The starting design is a nanobody set against a thioesterase from Flavobacteriales.

Target sequence: MLKTYQGTVYPWNCDHMNHMNVQFYVEKFDQATWNLFSNLGLTSNYLKENNVGMVALEQNIQYLKEVLAGDNLSIESEVLEVKGKTIRFRHVMKNLESNVIVSETELVGLHINTLERKGIHLPDFIFKKLSEV

Starting nanobody, numbered sequentially rather than by an antibody scheme: QVQLVESGGGLVQPGGSLRLSCAASRSVSDFADYGWYRQAPGKERESVASHGLGFGTNYADSVKGRFTISRDNAKNTVYLQMNSLKPEDTAVYYCTTLLKGREEFSWGQGTQVTVSS

This is the structural model for those sequences.
Amino acid sequence: MLKTYQGTVYPWNCDHMNHMNVQFYVEKFDQATWNLFSNLGLTSNYLKENNVGMVALEQNIQYLKEVLAGDNLSIESEVLEVKGKTIRFRHVMKNLESNVIVSETELVGLHINTLERKGIHLPDFIFKKLSEV
Amino acid sequence: QVQLVESGGGLVQPGGSLRLSCAASRSVSDFADYGWYRQAPGKERESVASHGLGFGTNYADSVKGRFTISRDNAKNTVYLQMNSLKPEDTAVYYCTTLLKGREEFSWGQGTQVTVSS
């Protein structure tokens, strides 16, 4: 798995019980997604230069443990499957010190042409990159 | 299928503000992705702002810090707040969405925004 996020839970991301709000679990998973795709070669420059993008067709999130202000979190990510136009992947969020899984998510991404807003086949370098792992 | 109806366009002076609305026939919670595109005369259609599962909120460089995308789940509406408008923002603005599990985007009919003194 690839490390795609590391950071601290800030007090202003928490509710009155000092627990991180659900929206900040999602925000950190969003950062992990961009980092995973950049590592695969789907970088900001590649997307702009080729008028392509990625969208998620679905996302499943499990919230397993509460986290508190001051906790240090990491996310590790992996690709589960690639099928022509789509890529299934997951993120696992852990408390960095305890190594306890606090949240997980699985997504299905779709490669698109951004001018036409249509799904298109993932570039060949994605399949080559994944065969090397 | 999703029906999308944009409103809130119009004529505004440079430096002014407008808020575009996109009323949806489905719950906004059913969307995997929603956003705003625009097309100026003689130009290609371009993305302005979007929000999607797994990718968060994204803006075109030309509008960062001036435009804000948002939604109201209770009203099944997506918004685009446009501040500090410039003549270059003159275009037809389109709302677009993707339903969860679908590969085809839906589009509204568009609303004209004209920034002129």

All structures and outcomes here are computed, and none has been measured.

The binder's CDR2 lies across a target helix and strand, with its Phe55 touching the target's Thr33, Trp34, Phe37 and Met54 through Ala56. In CDR3, Gly101 makes a backbone hydrogen bond with the target's Leu57. The binder's Asp33, Tyr37, Phe105 and Trp107 surround the target's Arg117. Each candidate is compared with the incumbent, the best design so far.

## Leucine at 55

Say we build p.Phe55Leu into the binder: gain, loss or no real change? A predicted loss. Leucine still touches the target's Trp34 and Val55 but gives up packing against Thr33, Phe37, Met54 and Ala56. It probably cannot cover as much surface as the ring.

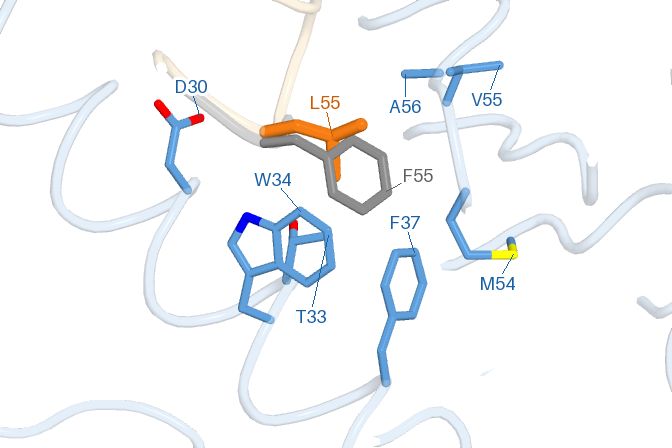
The p.Phe55Leu site near target Thr33, Trp34 and Phe37, with the old side chain gray, the new one orange and target residues blue. Each close-up shows one of several predicted models, with close polar atoms joined by dashes; some don't hold up in repeat predictions, and the text doesn't count them.

## Isoleucine at 55

Should p.Phe55Ile bind worse than the incumbent? Yes, far worse in the model, with no reliable placement on the target. Isoleucine lacks the flat ring and branches close to the backbone, which may suit this spot poorly.

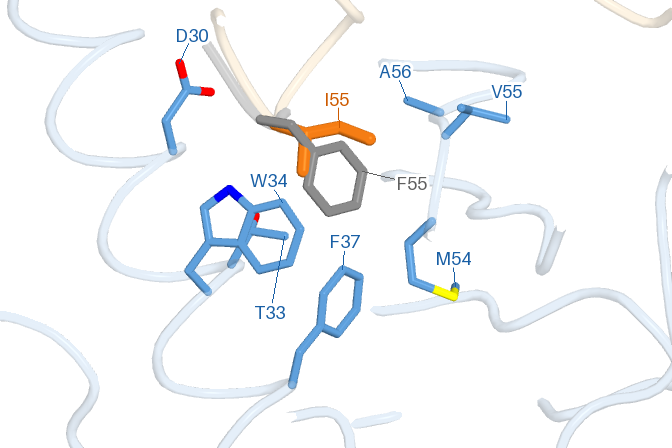
The p.Phe55Ile site beside target Trp34, Phe37 and Val55.

## Phenylalanine at 103

What is the verdict on p.Glu103Phe? Detrimental, by prediction. The CDR3 glutamate rests against the target's Leu110, seemingly an inviting neighbor for a ring, but the candidate's binding mode is uncertain and the cause stays unclear.

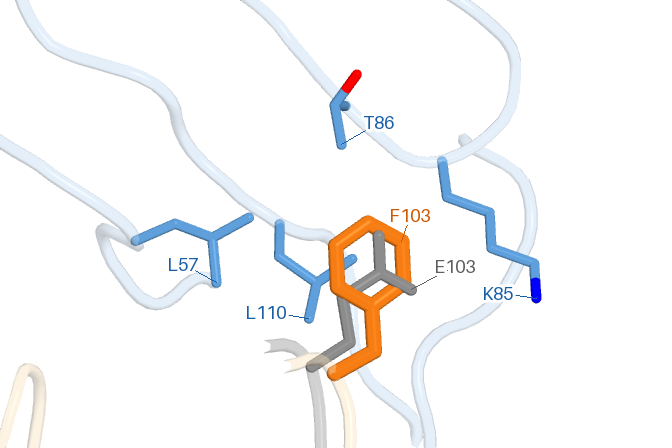
The p.Glu103Phe site with target Lys85, Thr86 and Leu110.

## Tryptophan at 100

Does p.Lys100Trp bring a gain, a loss or little change? A large predicted loss. This CDR3 lysine only grazes the target's Leu57, yet tryptophan leaves no trustworthy complex. Its bulk might disturb the loop next to the binder's Gly101.

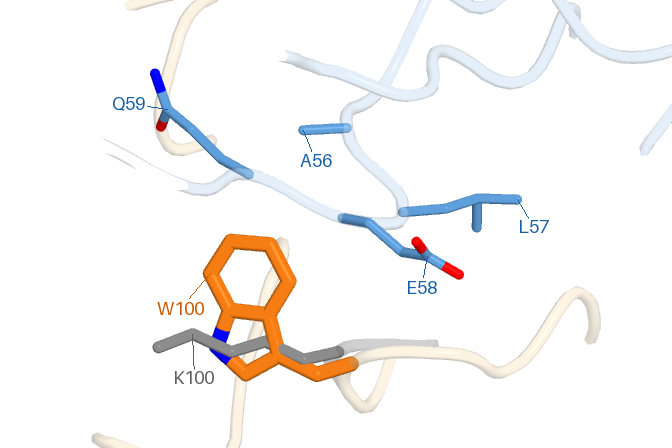
The p.Lys100Trp site near target Leu57 and Glu58.

## Phenylalanine at 53

Would p.Leu53Phe be expected to weaken binding? Yes, greatly. The CDR2 leucine lies against the target strand at Glu58 and Gln59, and the candidate finds no convincing fit. The larger ring may need more room than there is.

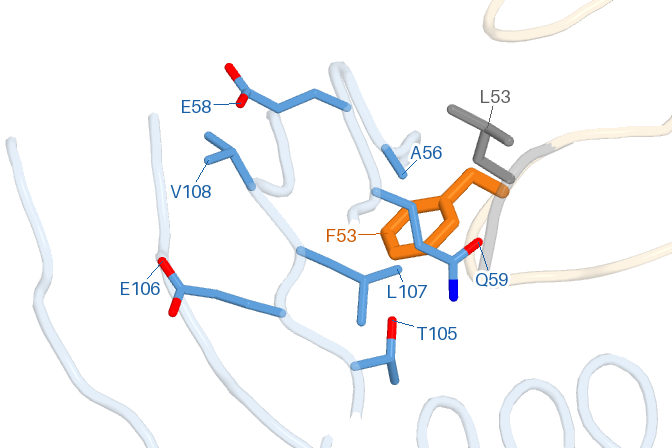
The p.Leu53Phe variant laid onto the earlier design's pose, near target Ala56, Glu58 and Gln59.

## Arginine at 53

How does p.Leu53Arg fare? It is predicted to be very detrimental. Arginine could in principle pair with the target's Glu58, but no dependable arrangement emerges. Leucine's compact, nonpolar shape seems to matter more than a complementary charge.

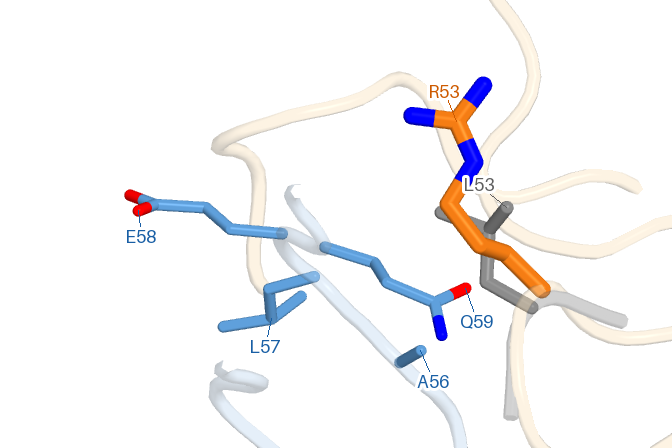
The p.Leu53Arg site beside target Glu58 and Gln59.

## Tyrosine at 98

Suppose we introduce p.Leu98Tyr: which way does binding move? Sharply down, the model predicts. The CDR3 leucine packs against the target's Val55, and with tyrosine the docking becomes doubtful. A long, polar-tipped ring may crowd this hydrophobic contact.

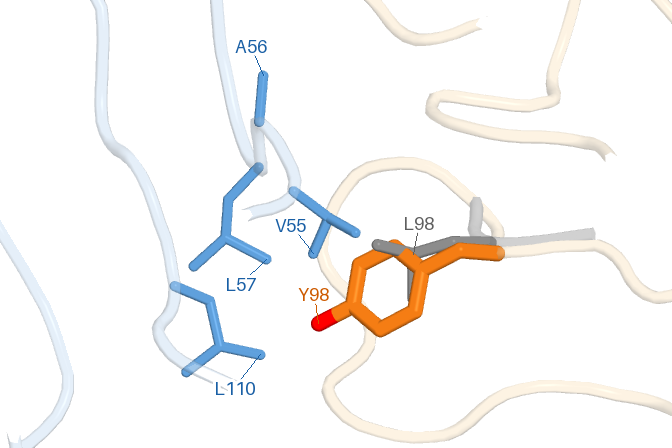
The p.Leu98Tyr site with target Val55, Leu57 and Leu110.

## Serine at 54

Should p.Gly54Ser bind worse than the incumbent? No, it is predicted to bind better. Glycine offers a backbone hydrogen bond to the target's Thr33; serine instead brushes Asp30, Ala56, Gln59 and Leu107.

Its neighbors shift too. The binder's Leu53 reaches the target's Ala56, while Phe55 moves its backbone hydrogen bond from Trp34 to Asp30. With contacts both gained and lost, the benefit may lie in how the loop settles. This candidate becomes the incumbent.

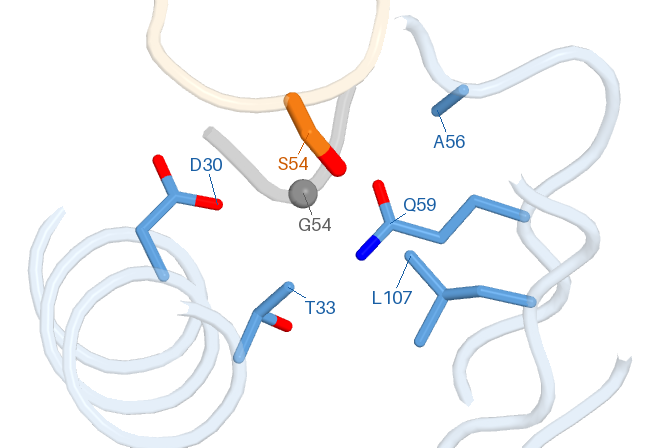
The p.Gly54Ser site among target Asp30, Thr33, Ala56, Gln59 and Leu107.

## Glutamine at 105

What should we make of p.Phe105Gln? It is strongly detrimental in the model, and the complex is no longer credible. The CDR3 ring lies against the target's Ile112 and Arg117, offering a broad nonpolar face that glutamine presumably cannot replace.

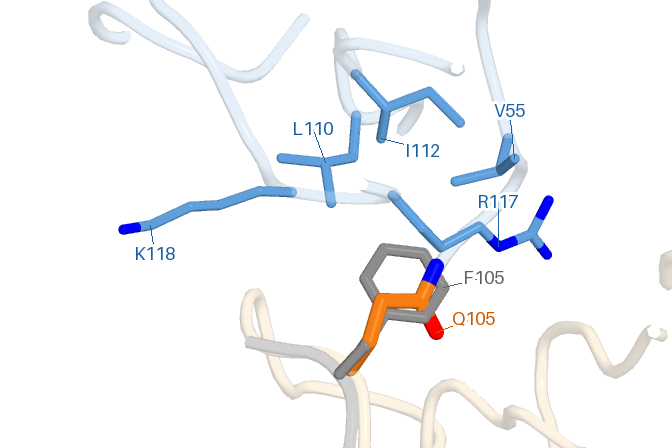
The p.Phe105Gln site beside target Ile112 and Arg117.

## Lysine at 53

Say we try p.Leu53Lys: gain, loss or neither? A large predicted loss. The incumbent's leucine contacts the target's Ala56 and Glu58, whereas lysine yields no secure placement. Together with phenylalanine and arginine, this suggests a site with little tolerance for longer side chains.

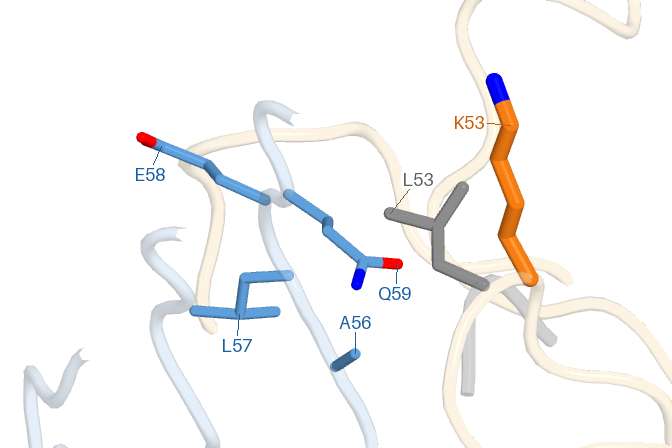
The p.Leu53Lys site near target Ala56 and Glu58.

## Tyrosine at 55

Is p.Phe55Tyr expected to bind worse than the incumbent? Yes. Phenylalanine packs against the target's Asp30, Thr33 and Trp34, but tyrosine only skims Asp30. Farther away, the binder's Asp33 loses its salt bridge to the target's Arg117, although Glu103 gains one to Lys85. The added hydroxyl appears to unseat the ring, so being aromatic is not enough.

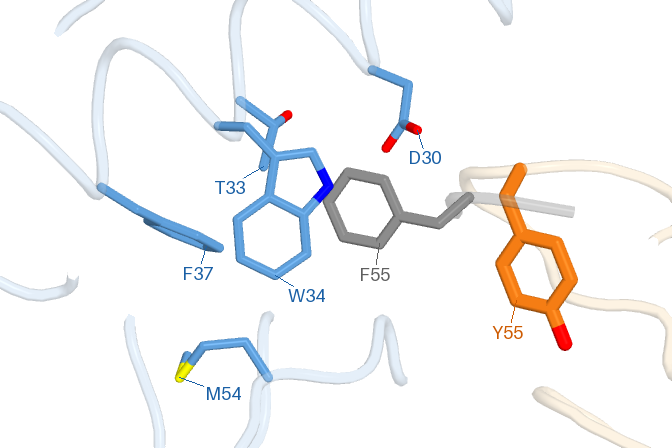
The p.Phe55Tyr site with target Asp30, Thr33 and Trp34.

## Aspartate at 103

And the verdict on p.Glu103Asp? Detrimental, as modelled. The shorter acid keeps the target's Leu110, loses Thr86, and adds a salt bridge to Lys85 and a backbone hydrogen bond with Gly119. The binder's Thr96 also loses a hydrogen bond to the target's Arg117. These contacts look favorable on balance and do not readily explain the result.

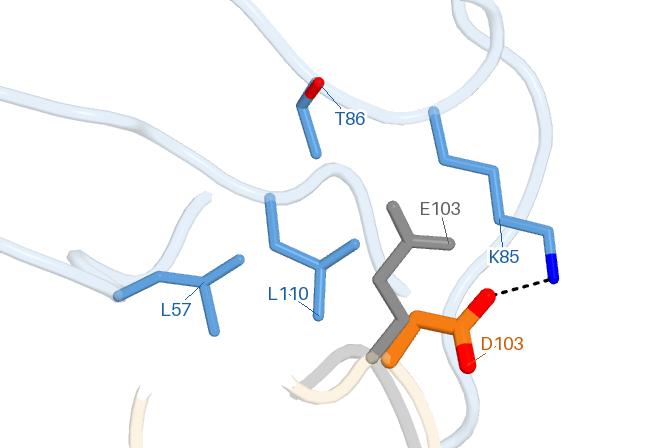
The p.Glu103Asp site among target Lys85, Thr86 and Leu110.

## Leucine at 33

If we make p.Asp33Leu, does binding rise, fall or hold? It is predicted to fall. The CDR1 aspartate forms a salt bridge with the target's Arg117, while leucine makes only glancing contact with that residue and Val55. The binder's Thr96 loses its bond to the arginine as well. The missing charge is the likely cost, despite a new bridge from binder Glu103 to target Lys85.

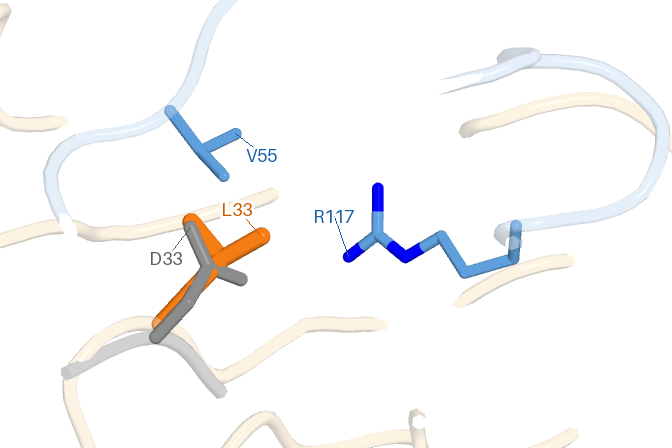
The p.Asp33Leu site beside target Val55 and Arg117.

## Methionine at 54

Should p.Ser54Met bind worse than the incumbent? No, the prediction is better binding. Where serine makes only light contact, methionine packs against the target's Phe37, Met54, Val55, Ala56 and Leu107. Its flexible, nonpolar chain appears to fill a hydrophobic pocket between helix and strands. This candidate is the new incumbent.

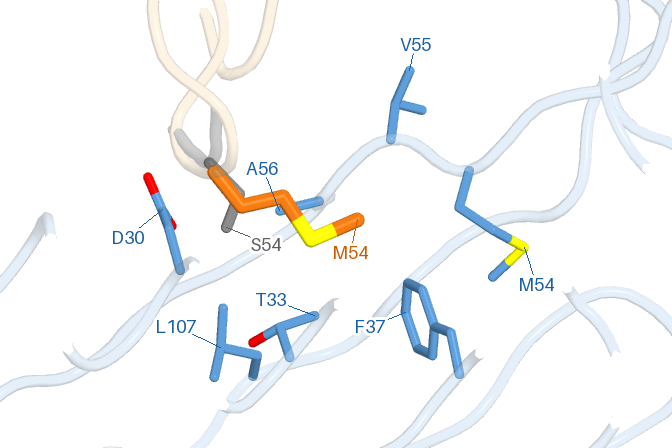
The p.Ser54Met site among target Phe37, Met54, Val55, Ala56 and Leu107.

## Isoleucine at 34

Where does p.Tyr34Ile land? It is predicted to be neutral. Both side chains at this CDR1 position are in only marginal contact with the target's Arg117, so there is probably little to gain or lose. The incumbent keeps its tyrosine.

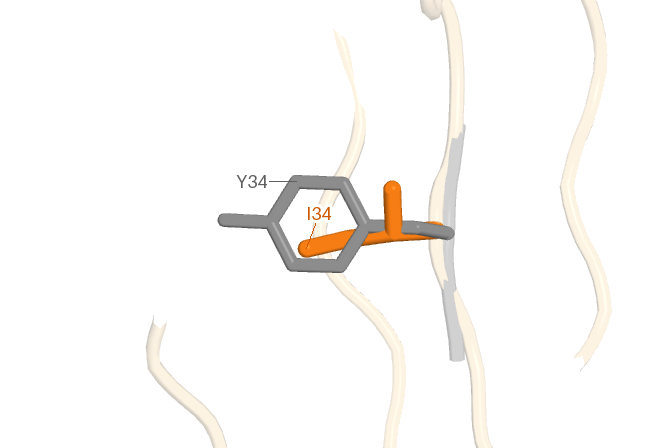
The p.Tyr34Ile site, with no target residue close enough to be drawn.

## Tyrosine at 54

Say we put p.Met54Tyr into the binder: gain, loss or no real change? A large predicted loss. Tyrosine keeps the target's Ala56 and Leu107, touches Asp30 and hydrogen-bonds to Thr33, but abandons Phe37, Met54 and Val55. The binder's Leu53 also leaves the target's Glu58 and Gln59. The rigid ring seems to miss the pocket and displace its neighbor.

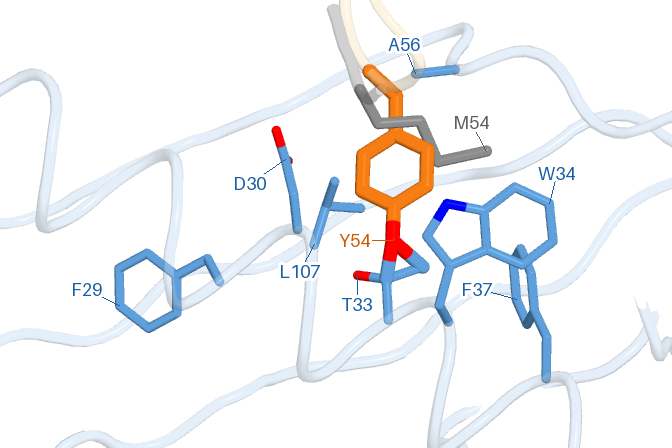
The p.Met54Tyr site with target Asp30, Thr33, Phe37, Ala56 and Leu107.

## What this target wants

The best design differs from the start only by p.Gly54Met, reached through serine. It is predicted to bind far better, with a confidently modelled interface.

Final sequence: QVQLVESGGGLVQPGGSLRLSCAASRSVSDFADYGWYRQAPGKERESVASHGLMFGTNYADSVKGRFTISRDNAKNTVYLQMNSLKPEDTAVYYCTTLLKGREEFSWGQGTQVTVSS

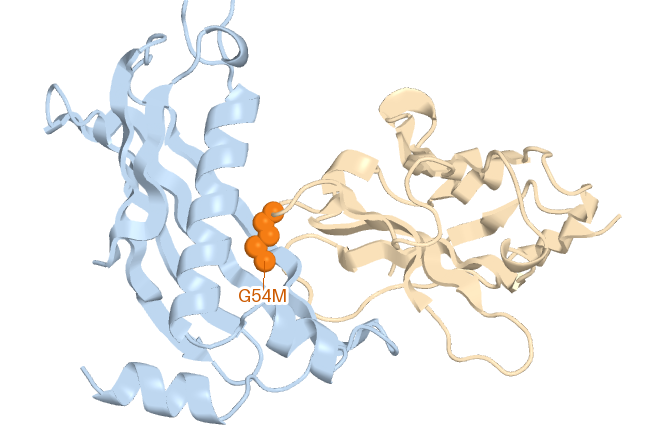
The final complex, with the target pale blue, the binder pale orange and the side chain that differs from the start as orange spheres.

The predictions favor a closely fitted, hydrophobic CDR2: compact leucine at 53 against the target strand, flexible methionine at 54 in the pocket by the target's Phe37 and Leu107, and phenylalanine at 55 on the helix. Around the target's Arg117, they favor the binder's acidic Asp33 and aromatic Phe105. Binder Leu98, Lys100 and Glu103 are best retained among the options tried, while position 34 tolerates isoleucine.

They disfavor larger rings at binder positions 53, 54, 98, 100 and 103, positive charge at 53, and even near relatives of phenylalanine at 55. A new salt bridge or hydrogen bond does not ensure a predicted gain here; filling the hydrophobic pocket without displacing the neighbors looks the better route.